The target was an ABC-type transport auxiliary lipoprotein component domain-containing protein from Alphaproteobacteria.

Target sequence: MLRSKMMTVLALILAGGLLAGCKTGTTPPPPQIFATDAYQPLNLNARRLEIIDNWQMPVADPYIGYRVSPLPSNILADWASHVLRPAGGSGEIIFDMKRVAVTMTDLPNKVGIDGLLTDQQSRKITAEIKVKIMWLQPVGGTQASADLSASHSITIRESATANEVNKVVNEAMKGALIRLDSQTRKELAKIDRIILR

Starting nanobody sequence: QVQLVESGGGLVQAGDSLRLSCAASGRDFSPQIMGWFRQAPGKERERVASIIWYDGSTDYADSVKGRFTISRDNAKRTLYLQMNTLKPEDTAVYYCAALDEDDDVYWGQGTQVTVSS

In silico complex, binder last:
Amino acid sequence: MLRSKMMTVLALILAGGLLAGCKTGTTPPPPQIFATDAYQPLNLNARRLEIIDNWQMPVADPYIGYRVSPLPSNILADWASHVLRPAGGSGEIIFDMKRVAVTMTDLPNKVGIDGLLTDQQSRKITAEIKVKIMWLQPVGGTQASADLSASHSITIRESATANEVNKVVNEAMKGALIRLDSQTRKELAKIDRIILR
Amino acid sequence: QVQLVESGGGLVQAGDSLRLSCAASGRDFSPQIMGWFRQAPGKERERVASIIWYDGSTDYADSVKGRFTISRDNAKRTLYLQMNTLKPEDTAVYYCAALDEDDDVYWGQGTQVTVSS
């Protein structure tokens, strides 16, 4: 972790005290705006949680996740690390992030065949999350799994600034996470003995 | 499942004010844009006003600018139309419409507004 990321940061930052692992030559971790205060943990019958990022983030239209801070994948991983809490037992939980997409598309002055809702151009920002949660045991392998998806969209004016877009992405991710959290609790409750009391 | 229910229509005299409400139901309903439309007898339905739900940006038909005000209440999931200085030409069935986050369009049943001379 120490070596590979410092060369990229040096290309972008003016001041670089090389021994300062502080604020001068490195990017601080993004704020954890989705920390545990927003979500109650689930105590899971497992020794550990493994988070896997299998989303290859596109860098082309309509995808904008690569341009925003914090990265959508980091937001989702932070939620998982605070909510899916290993609380003992012999198994493990794998949280597989299959899709963490944020897109922005232009809406025309009139929308669709119905063409009636507005004469002004606007932009639609969509956060879409797809994950797989697997509960594994040392003997027998996968004991249960759940595929979960959630999305949330927000429309803004075409003239929104980059700062406004970043804020709306965070709000869209928050809305998608609220839905994902609800679905996760519902689906995991159906799995016998995965949740400890 | 989304349902839009209009209320507040009625018979009023020219110059009066009236406030329409449109309540949206559905726990997962997330509107992108909502608006008011009207259809007078023998005429095509026309857009009266619209609002971008997130940022509150509004747009009005020229015939109602300065007299009508669209607004919304996020907590109640309710759209409003304040109609001031009503004219007989405003007589119509008024419809609430929404574009939800999945780009589906929903319409209410309509509420009659009649403005007498």

All structures and binding outcomes described here were computed by a predictive model, not measured.

The first step was V105L, in the nanobody's CDR3 (numbering is sequential along each chain). The valine had no steady contact with the target. The substitution was predicted to be advantageous, and this design became the incumbent, the best so far. Leucine rested against target I113, and binder I33 gained contact with target L117. The longer side chain probably reached a hydrophobic loop that valine could not.

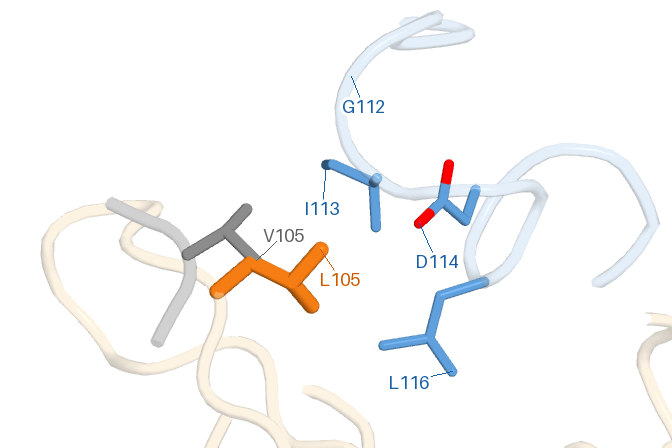
V105L, with the old side chain in gray, the new one in orange, and target residues including I113 and L116 in blue. Dashes in these pictures mark polar contacts in a single prediction; a bond that most other predictions lack is treated as absent in the text.

Next came I52W in CDR2, where isoleucine lay against target Q120, S122, T155, I156 and R157. Computed binding went up, and the substitution was kept. Tryptophan exchanged target Q120 for T118, while binder Y54 left target I154 and gained packing and a backbone hydrogen bond at target R157. The broad ring may have covered these strands better and helped settle its neighbor.

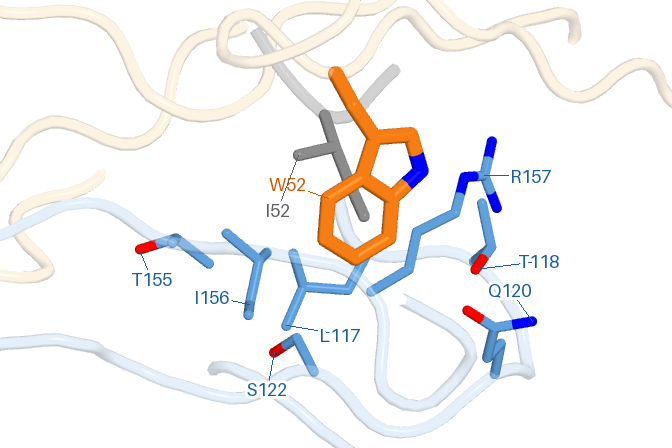
I52W beside target T118, S122, T155, I156 and R157.

E101F replaced a CDR3 glutamate that hydrogen-bonded to target H152 and the S153 backbone, packed against both residues, and formed a salt bridge with target R179. Its own backbone bonded to target K124. Predicted affinity decreased sharply, so the incumbent stayed. The variant could not be placed confidently on the target, plausibly because a bulky, nonpolar ring did not suit this polar site.

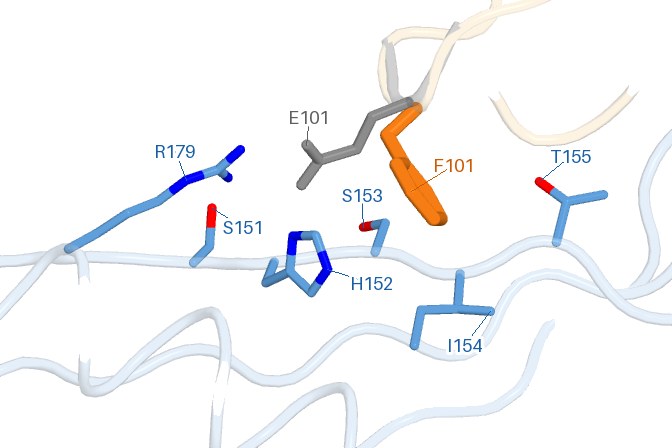
E101F laid onto the earlier design's pose, near target H152, S153 and R179.

W52Q put glutamine in place of the CDR2 ring that covered target T118, S122 and T155 through R157. This was expected to hurt badly, and tryptophan was retained. No reliable binding arrangement emerged. A flexible, polar side chain probably could not supply the ring's flat packing surface.

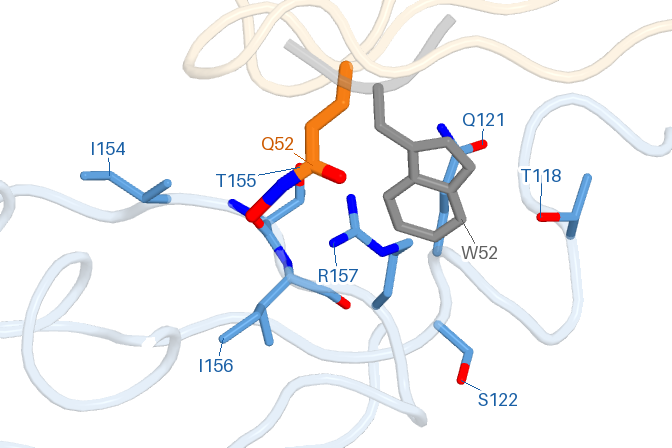
W52Q with target T118, S122 and T155 through R157.

With D59G, the CDR2 aspartate that formed a salt bridge with target R157 became glycine. Computed binding went down, and the incumbent stood. Glycine made no lasting contact, although binder D55 now paired with target R157 and binder Y54 gained a hydrogen bond to it. These replacements apparently did not make up for the original bridge, and glycine may also have loosened the backbone.

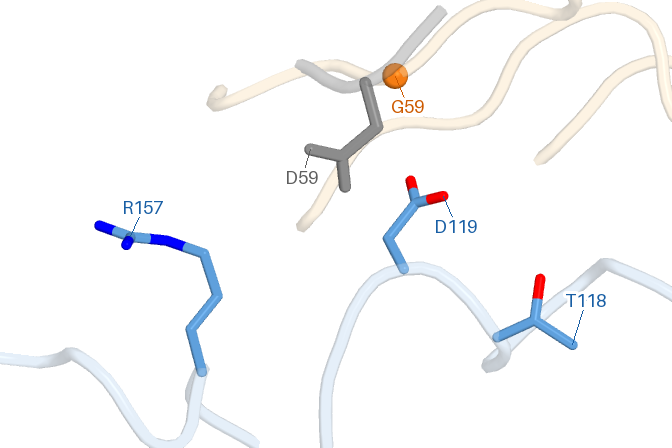
D59G near target T118, D119 and R157.

Y54N changed the CDR2 tyrosine that leaned on target I156, R157 and V168 and hydrogen-bonded to the R157 backbone. The step was predicted to be severely damaging and was not kept. The complex had no dependable pose. Asparagine can form hydrogen bonds, but it was probably too small to span the target's strand and the helix carrying V168.

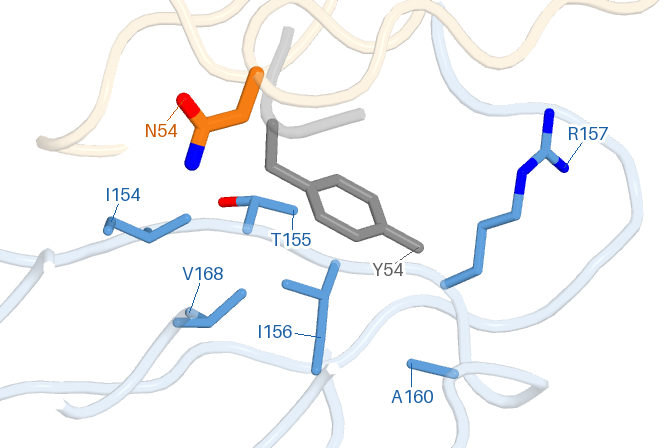
Y54N overlaid on the earlier design's pose, with target I156, R157 and V168.

E101D shortened the CDR3 glutamate that engaged target K124, H152, S153 and R179. It was predicted to be tolerated, with essentially no change, and the incumbent kept glutamate. Aspartate preserved only the bond from its backbone to target K124, while binder I33 gained contact with target T118 and T155. That packing may have offset the losses, or a compact acidic residue may have mattered more here than any particular side-chain bond.

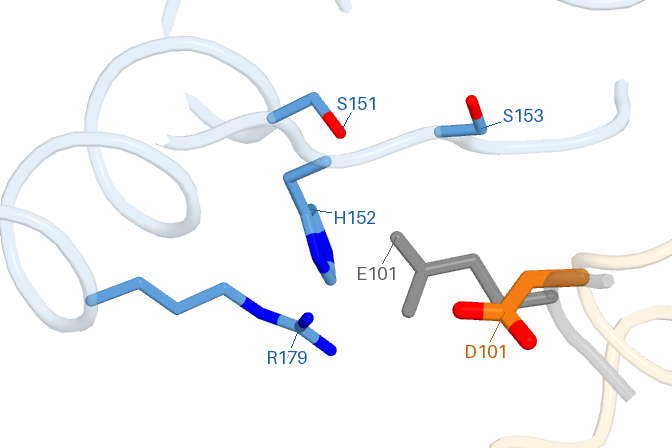
E101D beside target S151, H152, S153 and R179.

W52D introduced an acid where the CDR2 tryptophan met target T118, S122 and T155 through R157. Predicted affinity decreased steeply, and the substitution was discarded. No trustworthy pose was found. Any attraction to target R157 was apparently a poor trade for the lost aromatic surface.

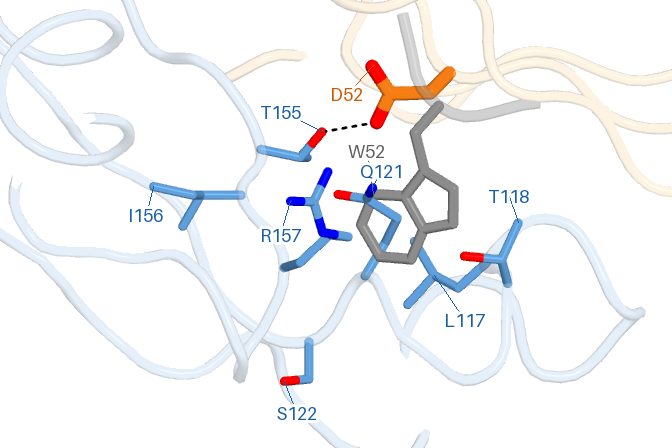
W52D among target T118, S122, T155 and R157.

L99F+D102A altered CDR3 at a leucine that touched target L117 and an aspartate that only grazed target K124. The pair was expected to help, and it joined V105L and I52W in the incumbent. Phenylalanine lay against target L107 and I113, whereas alanine had no steady partner. The ring may have fitted the hydrophobic loop better, or removing a little-used charge may have helped, but neither substitution was tried alone.

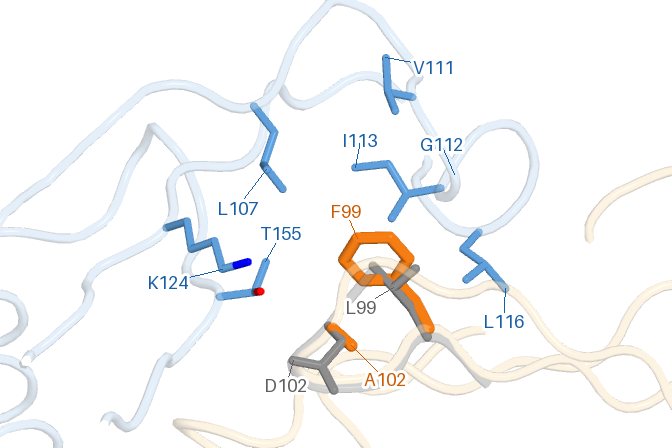
L99F+D102A with target L107, I113, L116 and K124.

E101W was made in this new incumbent, whose CDR3 glutamate still contacted target K124, H152, S153 and R179. Computed binding went far down, and glutamate stayed. The variant's position on the target was uncertain. As with phenylalanine, a large uncharged ring probably fitted poorly among these polar groups.

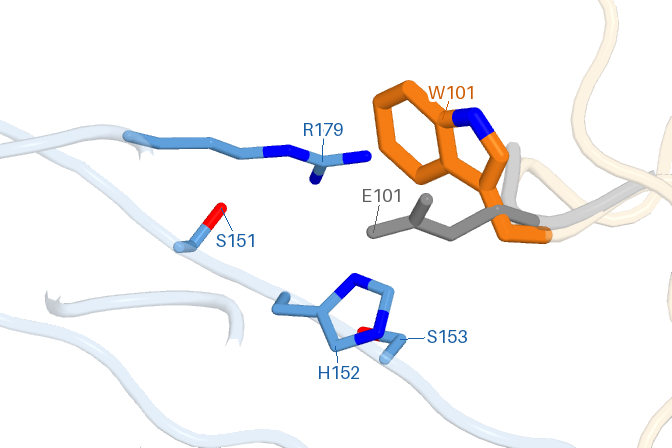
E101W superimposed on the earlier design's pose, near target H152, S153 and R179.

W52D was then tried in the updated background, where the CDR2 tryptophan rested on target S122 and T155 through R157. It was predicted to be highly damaging and was dropped. Again there was no convincing pose, suggesting that the CDR3 changes had not relieved the dependence on this ring.

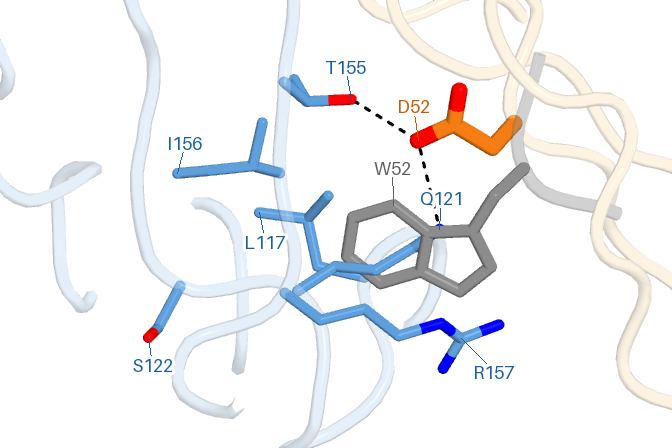
W52D next to target S122, T155, I156 and R157.

L105P placed proline in CDR3, at a leucine that by now only brushed target L116. Predicted affinity decreased greatly, leaving the incumbent unchanged. Proline did pack against target I113, so contacts alone did not explain the result. Its constrained backbone and missing amide hydrogen may have disturbed the base of the loop.

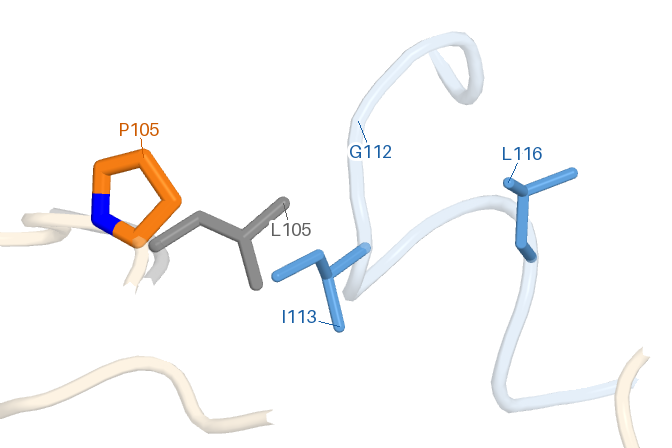
L105P beside target G112, I113 and L116.

E101H exchanged the CDR3 glutamate, bonded to target K124, H152, S153 and R179, for histidine. This step was expected to hurt considerably and was not carried forward. The complex could not be modelled with confidence. Since histidine is polar, hydrogen-bonding ability alone seemed insufficient, and the site probably favored a negative charge, a side chain without a ring, or both.

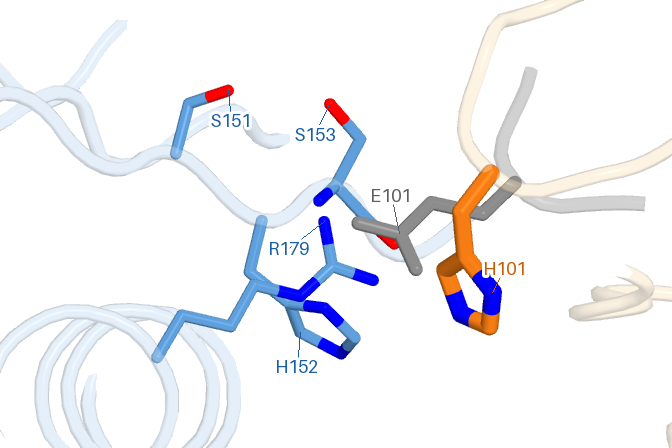
E101H with target S151, H152, S153 and R179.

D59L swapped the CDR2 aspartate paired with target R157 for a hydrophobic residue of similar shape. Computed binding went down, so aspartate remained. Leucine touched target T118 and D119, and binder I33 and Y54 gained some packing. However, binder W52 lost its packing against target T155, as did binder Y54 against target R157. Taken with the glycine result, this suggested that the salt bridge was worth more than the contacts replacing it.

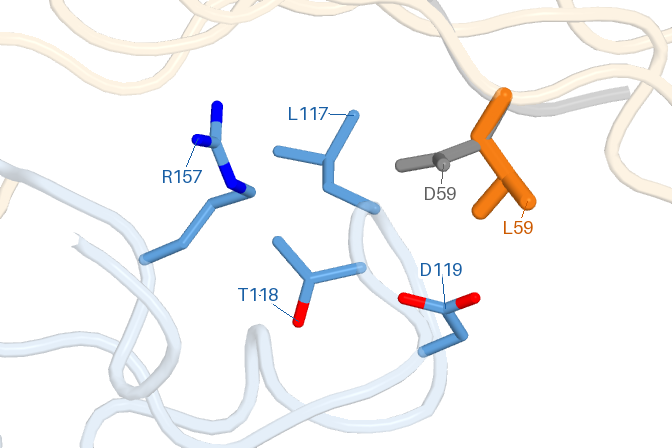
D59L near target T118, D119 and R157.

S50L+L105S changed a CDR2 serine with no steady target contact and the CDR3 leucine that lightly touched target L116. The combination was predicted to be very damaging, and the incumbent was retained. The nanobody shifted, with its L50 against target L117 and its S105 hydrogen-bonded to the target I113 backbone. Other contacts formed too, but binder Y54 lost its packing against target I156 and R157. Added bulk at position 50, lost hydrophobicity at 105, or both could have been responsible.

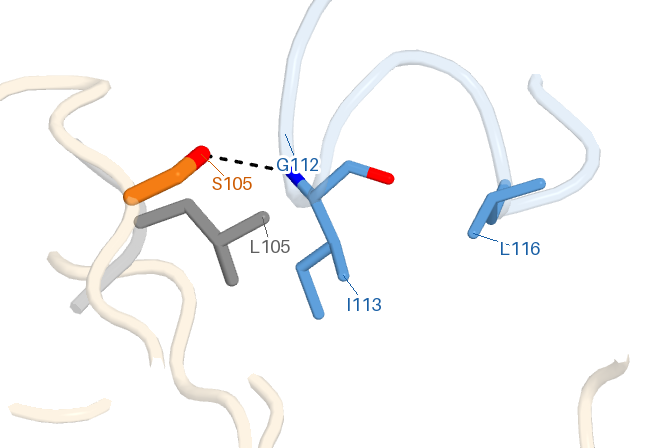
L105S beside target G112, I113 and L116.

The best design overall was I52W+L99F+D102A+V105L, with a confidently modelled interface and computed binding far above that of the start.

Final sequence: QVQLVESGGGLVQAGDSLRLSCAASGRDFSPQIMGWFRQAPGKERERVASIWWYDGSTDYADSVKGRFTISRDNAKRTLYLQMNTLKPEDTAVYYCAAFDEADDLYWGQGTQVTVSS

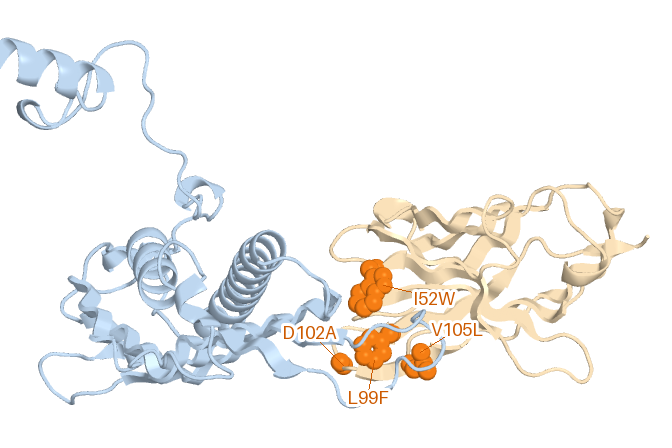
The whole final complex, with the target in pale blue, the binder in pale orange, and side chains that differ from the start as orange spheres.

Against this target, the predictions favored aromatic packing over the strand running from T155 to R157. Tryptophan suited binder position 52, and tyrosine at 54 also reached target V168. Aspartate at binder position 59 supplied a charge partner for target R157. At binder position 101, facing target H152, S153 and R179, either acid was accepted, with glutamate making the fuller set of contacts.

On the target's hydrophobic loop, from L107 to L117, the favored design offered leucine at binder position 105 and phenylalanine at 99, the latter tested only alongside alanine at 102. Binder I33, F37 and R47 also met this loop, while binder Q32 bonded to the target T155 backbone and binder D103 paired with target K124, though none of these was varied.

The predictions argued against smaller polar residues at binder positions 52 and 54, rings at 101, loss of the acid at 59, proline at 105, and leucine at 50 combined with serine at 105. New contacts did not by themselves raise predicted affinity, particularly when the aromatic packing or the charge pairing around target R157 was disturbed.